A phenylalanine on a loop is the landmark of this site, which also takes in neighboring strands and helices of the target, a CASTOR ACT domain-containing protein from the Terrabacteria group. Every structure and every effect on binding described here came from computation, and none from experiment.

The target sequence: MFWIESVRDRNDMSKMQNQDTRRSLAASQIYIEVLEAEMSICKVQDLSLADWKSDLCFTAKTDEENSLVCQTKAVPENTSKRDDGWKIMRIRGVLDFSLIGILAGISTELADHEIGIFVISTYNTDYILVKSKDMGKALEVLDKRGYQITSN

The starting design, a 90-residue minibinder: GERVELEFNGMRASVRVLRTYKGEDLAEIVYEGPRPLTEEEVLEVLRRAEPRFSEKNRRVLRRLLESGLKVPRVSAGARDRYIYYAEPLN

Backbone model:
């Protein structure tokens, strides 16, 4: 690698190209599953009306709120605030078990394209929600970076 | 989507038929056991699961099994959970 700089700019461009290649190689080892659901992010008065029969029911209770993320059709009547129009994907796994920063990489890629996300982490993996209007672009961006995208 | 669950080596295994962004079929195998499966074990899970699928997905799985497969292992968050994708050879 050349150490000339400004020139400095040549060395910086080389580092940027190497980073881009490494990002694409890392992405190609990561499987993301698109789930077929329309989601709502809700604040509820309590969690008693959450639809626990659903496979996509995420709850959190803190000292400040009862939070429910669920399919839009399952939003309960005790919801005080709701944000509709979200689509959902999840990290399914990676080929290289030593990879770190997987969520950070996805988040950065989407942020670089002005796509906002909402993330839910579970024991098994991270779920990533994006607005319905952004999902097509999100998938295109991730596919072009090399992520292995699957769906039912 | 259709999911077939079965017992393998006394542990839970499941199989799904999925599609890539570009529209290619593949199978996903999830094994909840104390060690990763060998490639031959993953293929056996697929063979056992195949007749339990609907006719459409059975045909997909037979085509995959007949075409020669790569079965890359991917990690999940949990140590006792292993995911495999059965992908056609090019």
């Amino acid at each position: 690698m050349f150490w000339i700089e400004s020139v400095r700019d040549r060395n910086d461009m080389s580092k940027m190209q190497n980073q881009d290649t490494r990002r694409s190689l890392a992405a190609s080892q990561i499987y993301i599953e698109v789930l077929e659901a329309e989601m709502s992010i809700c604040k509820v008065q309590d969690l008693s009306l959450a639809d626990w029969k659903s496979d996509l029911c995420f709850t959190a209770k803190t000292d400040e709120e009862n939070s429910l993320v669920c399919q839009t059709k399952a939003v309960p009547e005790n919801t005080s605030k709701r944000d509709d129009g979200w689509k959902i994907m999840r990290i399914r796994g990676v080929l290289d078990f030593s990879l770190i920063g997987i969520l950070a990489g996805i988040s950065t890629e989407l942020a670089d394209h002005e796509i906002g996300i909402f993330v839910i982490s579970t024991y098994n993996t991270d779920y990533i929600l994006v607005k319905s209007k952004d999902m097509g672009k999100a998938l295109e961006v991730l596919d072009k970076r090399g992520y292995q995208i699957t769906s039912n | 989507g259709e999911r077939v669950e079965l017992e393998f080596n006394g542990m839970r295994a499941s199989v799904r038929v999925l599609r890539t962004y570009k529209g290619e079929d593949l199978a996903e195998i999830v094994y909840e056991g104390p060690r990763p499966l060998t490639e031959e074990e993953v293929l056996e899970v697929l063979r056992r699961a195949e007749p339990r699928f609907s006719e459409k997905n059975r045909r997909v799985l037979r085509r995959l099994l007949e075409s020669g497969l790569k079965v890359p292992r991917v990690s999940a968050g949990a140590r006792d959970r292993y995911i495999y994708y059965a992908e056609p050879l090019n």

Let us first walk across the starting interface. At one end, a binder loop lay against that phenylalanine, the target's Phe97. In the middle, binder Arg16 formed a salt bridge with target Glu33, and binder Glu28 formed one with target Arg92, while the binder's Tyr85 and Glu87 met the target's Tyr31. At the other end, binder Arg19 and Tyr21 made backbone hydrogen bonds with target Ser151 and Ile149. Each variant was made from, and compared with, the best design so far, which we will call the template.

## Variant 1: position 19

R19E, in the binder's second strand, was computed to be unfavorable. Arg19 had bonded to target Ser151 through its backbone, and with glutamate the binder could not be placed reliably. Glutamate offers the same backbone groups, so the charge reversal may have mattered, though that bond cannot tell us why.

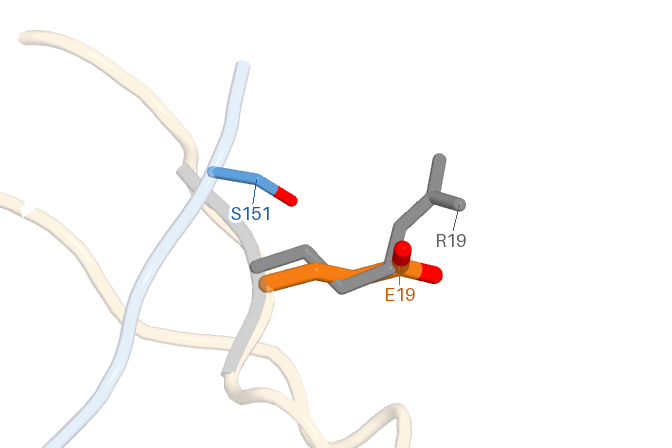
R19E near target Ser151, with the old side chain in gray, the new one in orange and the target in blue. Dashes in these pictures mark polar contacts in a single prediction; some don't hold up in repeat predictions, and the text doesn't count them.

## Variant 2: positions 18 and 30

Together, the strand replacements L18D and V30I were predicted to destabilize the complex greatly. Binder Leu18 had rested against target Thr150, Ser151 and Asn152, while Val30 only grazed target Arg92. No dependable binding arrangement emerged afterward. A short, charged aspartate may sit poorly on the leucine's patch, but neither replacement was tested alone.

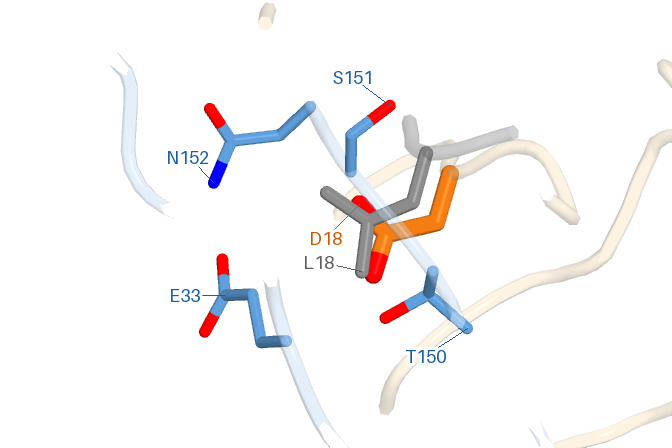
L18D beside target Glu33, Thr150, Ser151 and Asn152.

## Variant 3: position 74

In a binder loop, V74P was computed to be favorable, and it entered the template. Valine had packed against target Tyr31, Gly93, Val94 and Leu95, whereas proline only brushed Val94, Leu95 and Phe97. Nearby, however, binder Ser75 gained a hydrogen bond to the backbone of target Val94, and binder Ala76 and Tyr85 reached target Phe97 and Gly93, respectively. Proline restricts the backbone, so it plausibly helped by shaping the loop.

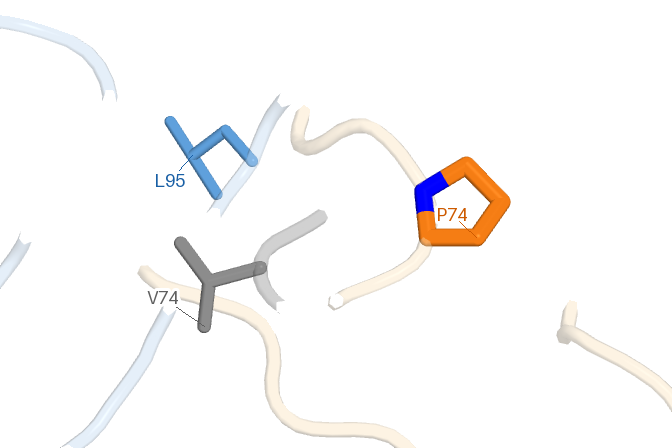
V74P near target Leu95, with the old binder laid onto the new pose.

## Variant 4: positions 72 and 73

Next came P72R and R73K, which were predicted to stabilize the complex greatly. Both were carried forward. Pro72, in the binder's fourth strand, had made no lasting contact. Arginine hydrogen-bonded to target Tyr31 and the backbone of Ser28, and lay against Leu95. In the adjoining binder loop, the template's salt bridge from Arg73 to target Asp96 gave way to a faint contact between lysine and target Leu95. Arg72 looked the likelier contributor, although this pair could not establish that.

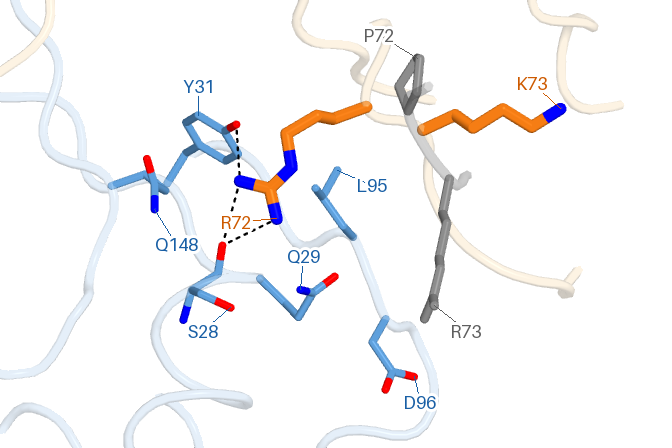
P72R and R73K with target Ser28, Tyr31, Leu95 and Asp96.

## Variant 5: position 30

V30M, in the binder's third strand, left predicted stability about unchanged and was not kept. Methionine, like valine, merely skimmed target Arg92, so its extra length found nothing new to hold.

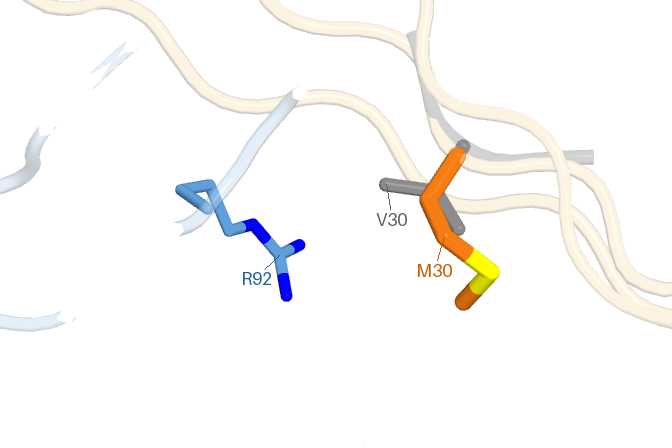
V30M beside target Arg92.

## Variant 6: position 26

On the same strand, L26K was computed to be strongly unfavorable. Leucine had covered target Thr150. Lysine instead hydrogen-bonded to target Tyr31 and Gln148, and binder Glu87 lost its own bond to Tyr31. The new bonds apparently could not repay the loss of nonpolar packing and the displacement of an existing partner.

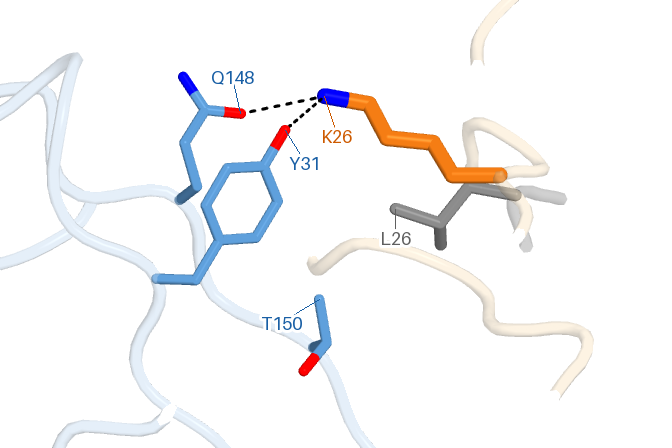
L26K among target Tyr31, Gln148 and Thr150.

## Variant 7: position 18

L18Q was computed to be essentially neutral, and the template kept its leucine. Glutamine still lay against target Thr150 and Ser151, and traded contact with Asn152 for a hydrogen bond to target Glu33. A polar residue thus seemed acceptable here if it was long enough to preserve most of the packing.

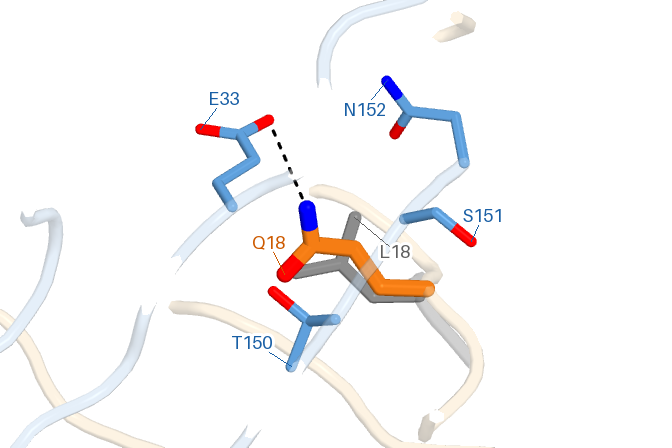
L18Q with target Glu33, Thr150, Ser151 and Asn152.

## Variant 8: position 28

Shortening an acid in the third strand, E28D, was predicted to destabilize the complex severely. Aspartate kept the salt bridge with target Arg92 but no longer packed against it. Farther off, binder Arg72 lost its bond to target Ser28, and binder Pro74 and Arg79 came away from target Phe97. With the charge unchanged, glutamate's reach was probably what seated the binder.

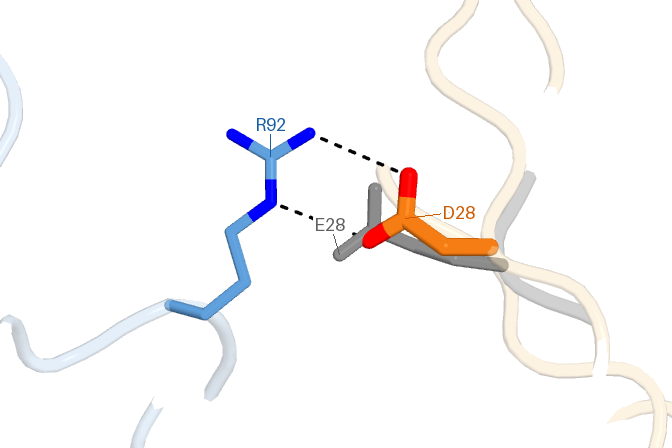
E28D facing target Arg92.

## Variant 9: position 85

For Y85N, in the binder's fifth strand, the computed effect was very unfavorable. Tyrosine had lain against target Tyr31 and Gly93 and hydrogen-bonded to the Gly93 backbone. Asparagine retained only the Tyr31 contact, and binder Pro74 slipped off target Leu95 and Phe97. Glycine leaves its backbone accessible, and a long aromatic side chain with a polar tip seemed well suited to reaching it.

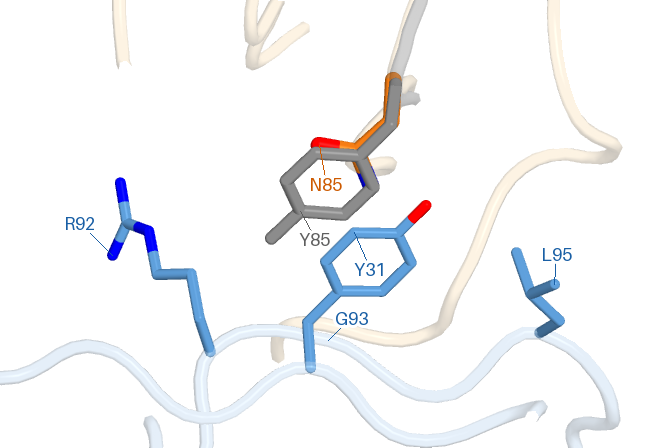
Y85N near target Tyr31, Arg92, Gly93 and Leu95.

## Variant 10: positions 18 and 74

The combination of L18S and P74V was predicted to destabilize the complex. Serine exchanged leucine's packing for a hydrogen bond to target Asn152. Valine recovered its original contacts, including target Tyr31, while binder Arg72 lost its bonds to target Ser28 and Tyr31. Valine may have competed with the arginine for space, but either replacement could have contributed.

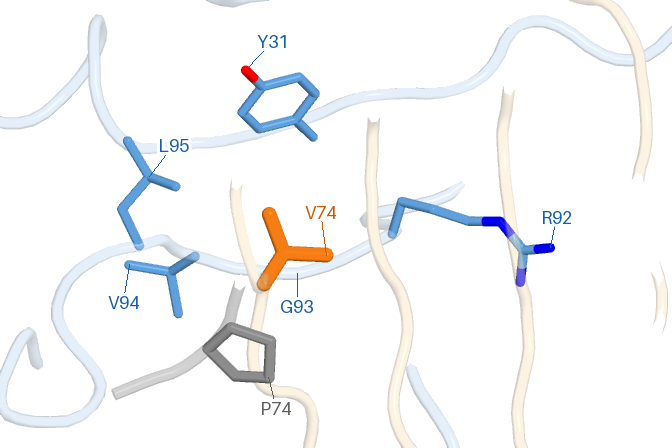
P74V near target Tyr31, Gly93, Val94 and Leu95, with the old binder laid onto the new pose.

## Variant 11: positions 72 and 87

R72V with E87P was computed to be highly unfavorable. Both original residues had hydrogen-bonded to target Tyr31. Valine now scarcely reached it, proline made no persistent contact, and the binder shifted on the target. Proline also tends to disrupt strands, so we could not separate lost bonds from a possible backbone distortion.

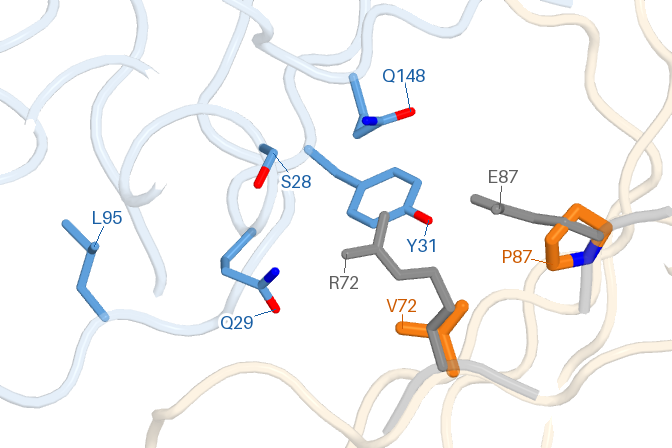
R72V and E87P around target Ser28, Tyr31 and Leu95.

## Variant 12: position 19

R19N was predicted to destabilize the complex. The backbone hydrogen bond to target Ser151 survived, so the contacts left this result unexplained. Taken with R19E, it suggested that arginine's length or positive charge contributed in some less direct way.

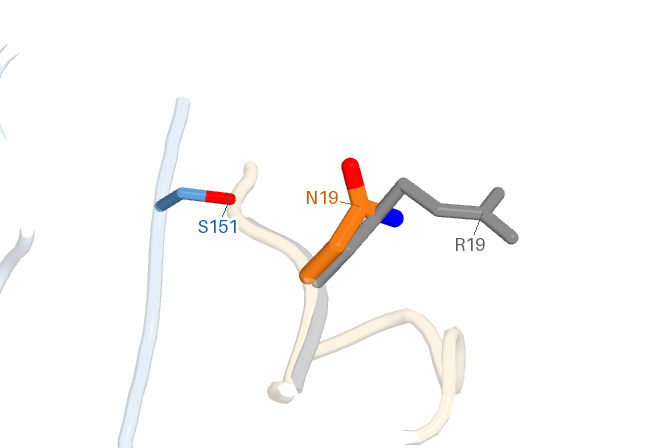
R19N next to target Ser151.

## Variant 13: position 72

With R72Y alone, a large destabilization was predicted. Tyrosine still leaned on target Leu95 but made neither of arginine's hydrogen bonds to Ser28 and Tyr31, and binder Arg79 and Tyr82 lost touch with target Phe97. This replacement isolated the value of Arg72, which probably lay in its flexible reach and hydrogen-bond donors.

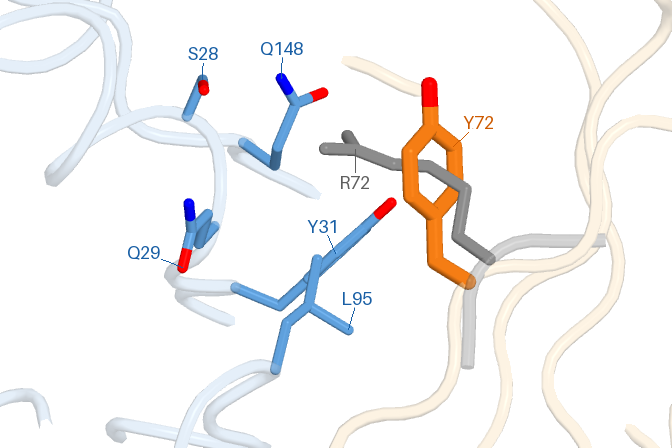
R72Y beside target Ser28, Tyr31 and Leu95.

## Variant 14: positions 16 and 87

R16E and E87D together were computed to be strongly unfavorable, and no trustworthy placement of the binder remained. Arg16, in the second strand, had paired with target Glu33 despite sitting near target Arg90 and Arg92. Glutamate there might repel Glu33, while the shorter Asp87 might fall short of target Tyr31. Their separate effects stayed unknown.

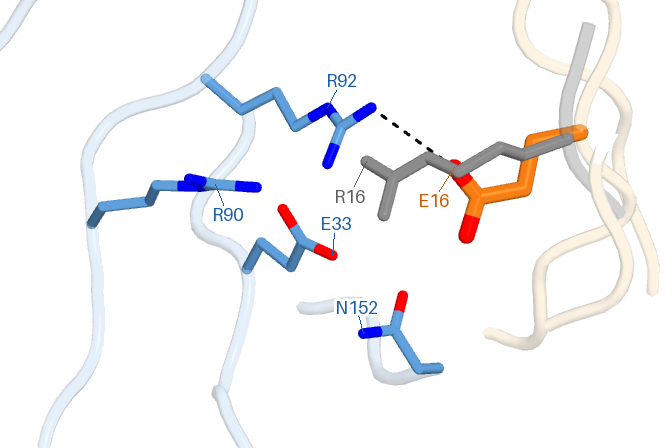
R16E among target Glu33, Arg90, Arg92 and Asn152.

## Variant 15: position 84

Y84I, in the fifth strand, was predicted to stabilize the complex and joined the template. Neither side chain made sustained contact with the target. Some contacts elsewhere even disappeared, including binder Glu28's packing against target Arg92 and binder Ser75's bonds to target Leu95 and Phe97. The contacts did not explain the gain, though isoleucine suits strands and may have acted through the binder's own fold.

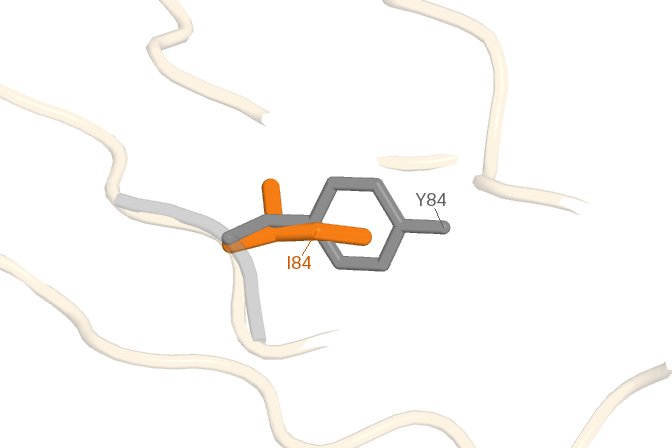
Y84I, with no target residue close enough to be drawn.

## Variant 16: position 74

Back in the loop, P74I was computed to be very unfavorable. Isoleucine packed against target Tyr31, Gly93, Val94 and Leu95, as valine had, and gave up proline's contact with Phe97. Binder Tyr82 also left Phe97, and binder Tyr85 lost its hydrogen bond to target Gly93. Beta-branched residues here seemed to make their own contacts at their neighbors' expense.

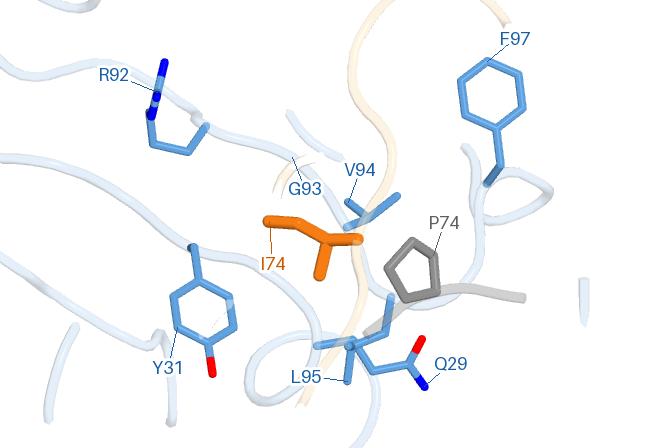
P74I with target Tyr31, Gly93, Val94, Leu95 and Phe97.

## Variant 17: position 82

Y82L, in the fifth strand, made no appreciable difference to predicted stability and was not adopted. Leucine rested against target Phe97 as tyrosine had, suggesting that nonpolar surface sufficed here without an aromatic ring.

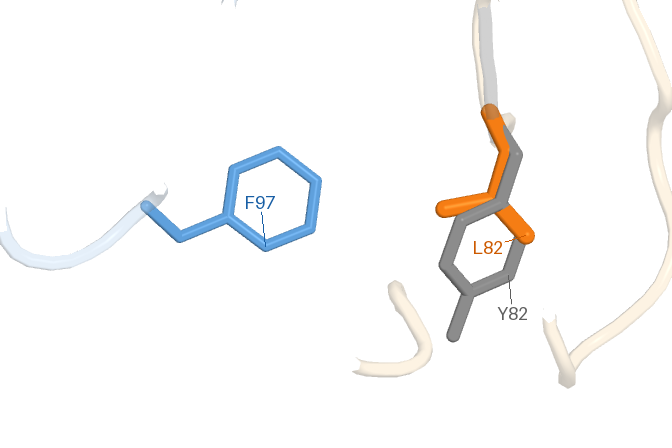
Y82L against target Phe97.

## The resulting design

The best design was variant 15, carrying P72R, R73K, V74P and Y84I. Its complex was predicted to be far more stable than the starting one.

Its sequence: GERVELEFNGMRASVRVLRTYKGEDLAEIVYEGPRPLTEEEVLEVLRRAEPRFSEKNRRVLRRLLESGLKVRKPSAGARDRYIIYAEPLN

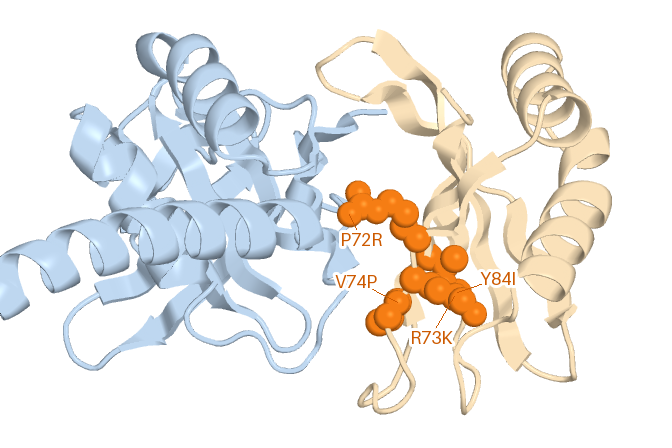
The whole final complex, with the target in pale blue, the binder in pale orange and the side chains that differ from the start as orange spheres.

So what did this target want from a binder? Around its Tyr31 and Phe97, the predictions favored arginine at binder position 72, bonding to target Ser28 and Tyr31, proline at 74 against target Leu95 and Phe97, and tyrosine at 85 reaching the backbone of target Gly93. Binder Glu87 also bonded to Tyr31, though it was never changed alone. Position 82 accepted tyrosine or leucine, and isoleucine was preferred at 84, off the contact surface.

In the middle, they favored full-length glutamate at binder position 28 opposite target Arg92 and, less certainly, arginine at 16 opposite target Glu33. Along the target's last strand, they favored arginine at binder position 19, leucine at 26, and leucine or glutamine at 18. Binder Tyr21 and Lys22 held on to the target helix bearing Asp143 but went untested.

The predictions argued against shortening binder residues 28 or 85, putting lysine at 26, giving up arginine at 19 or 72, and placing beta-branched residues at 74. More generally, they favored side chains that worked with their neighbors, since new contacts at one position could accompany a weaker predicted complex.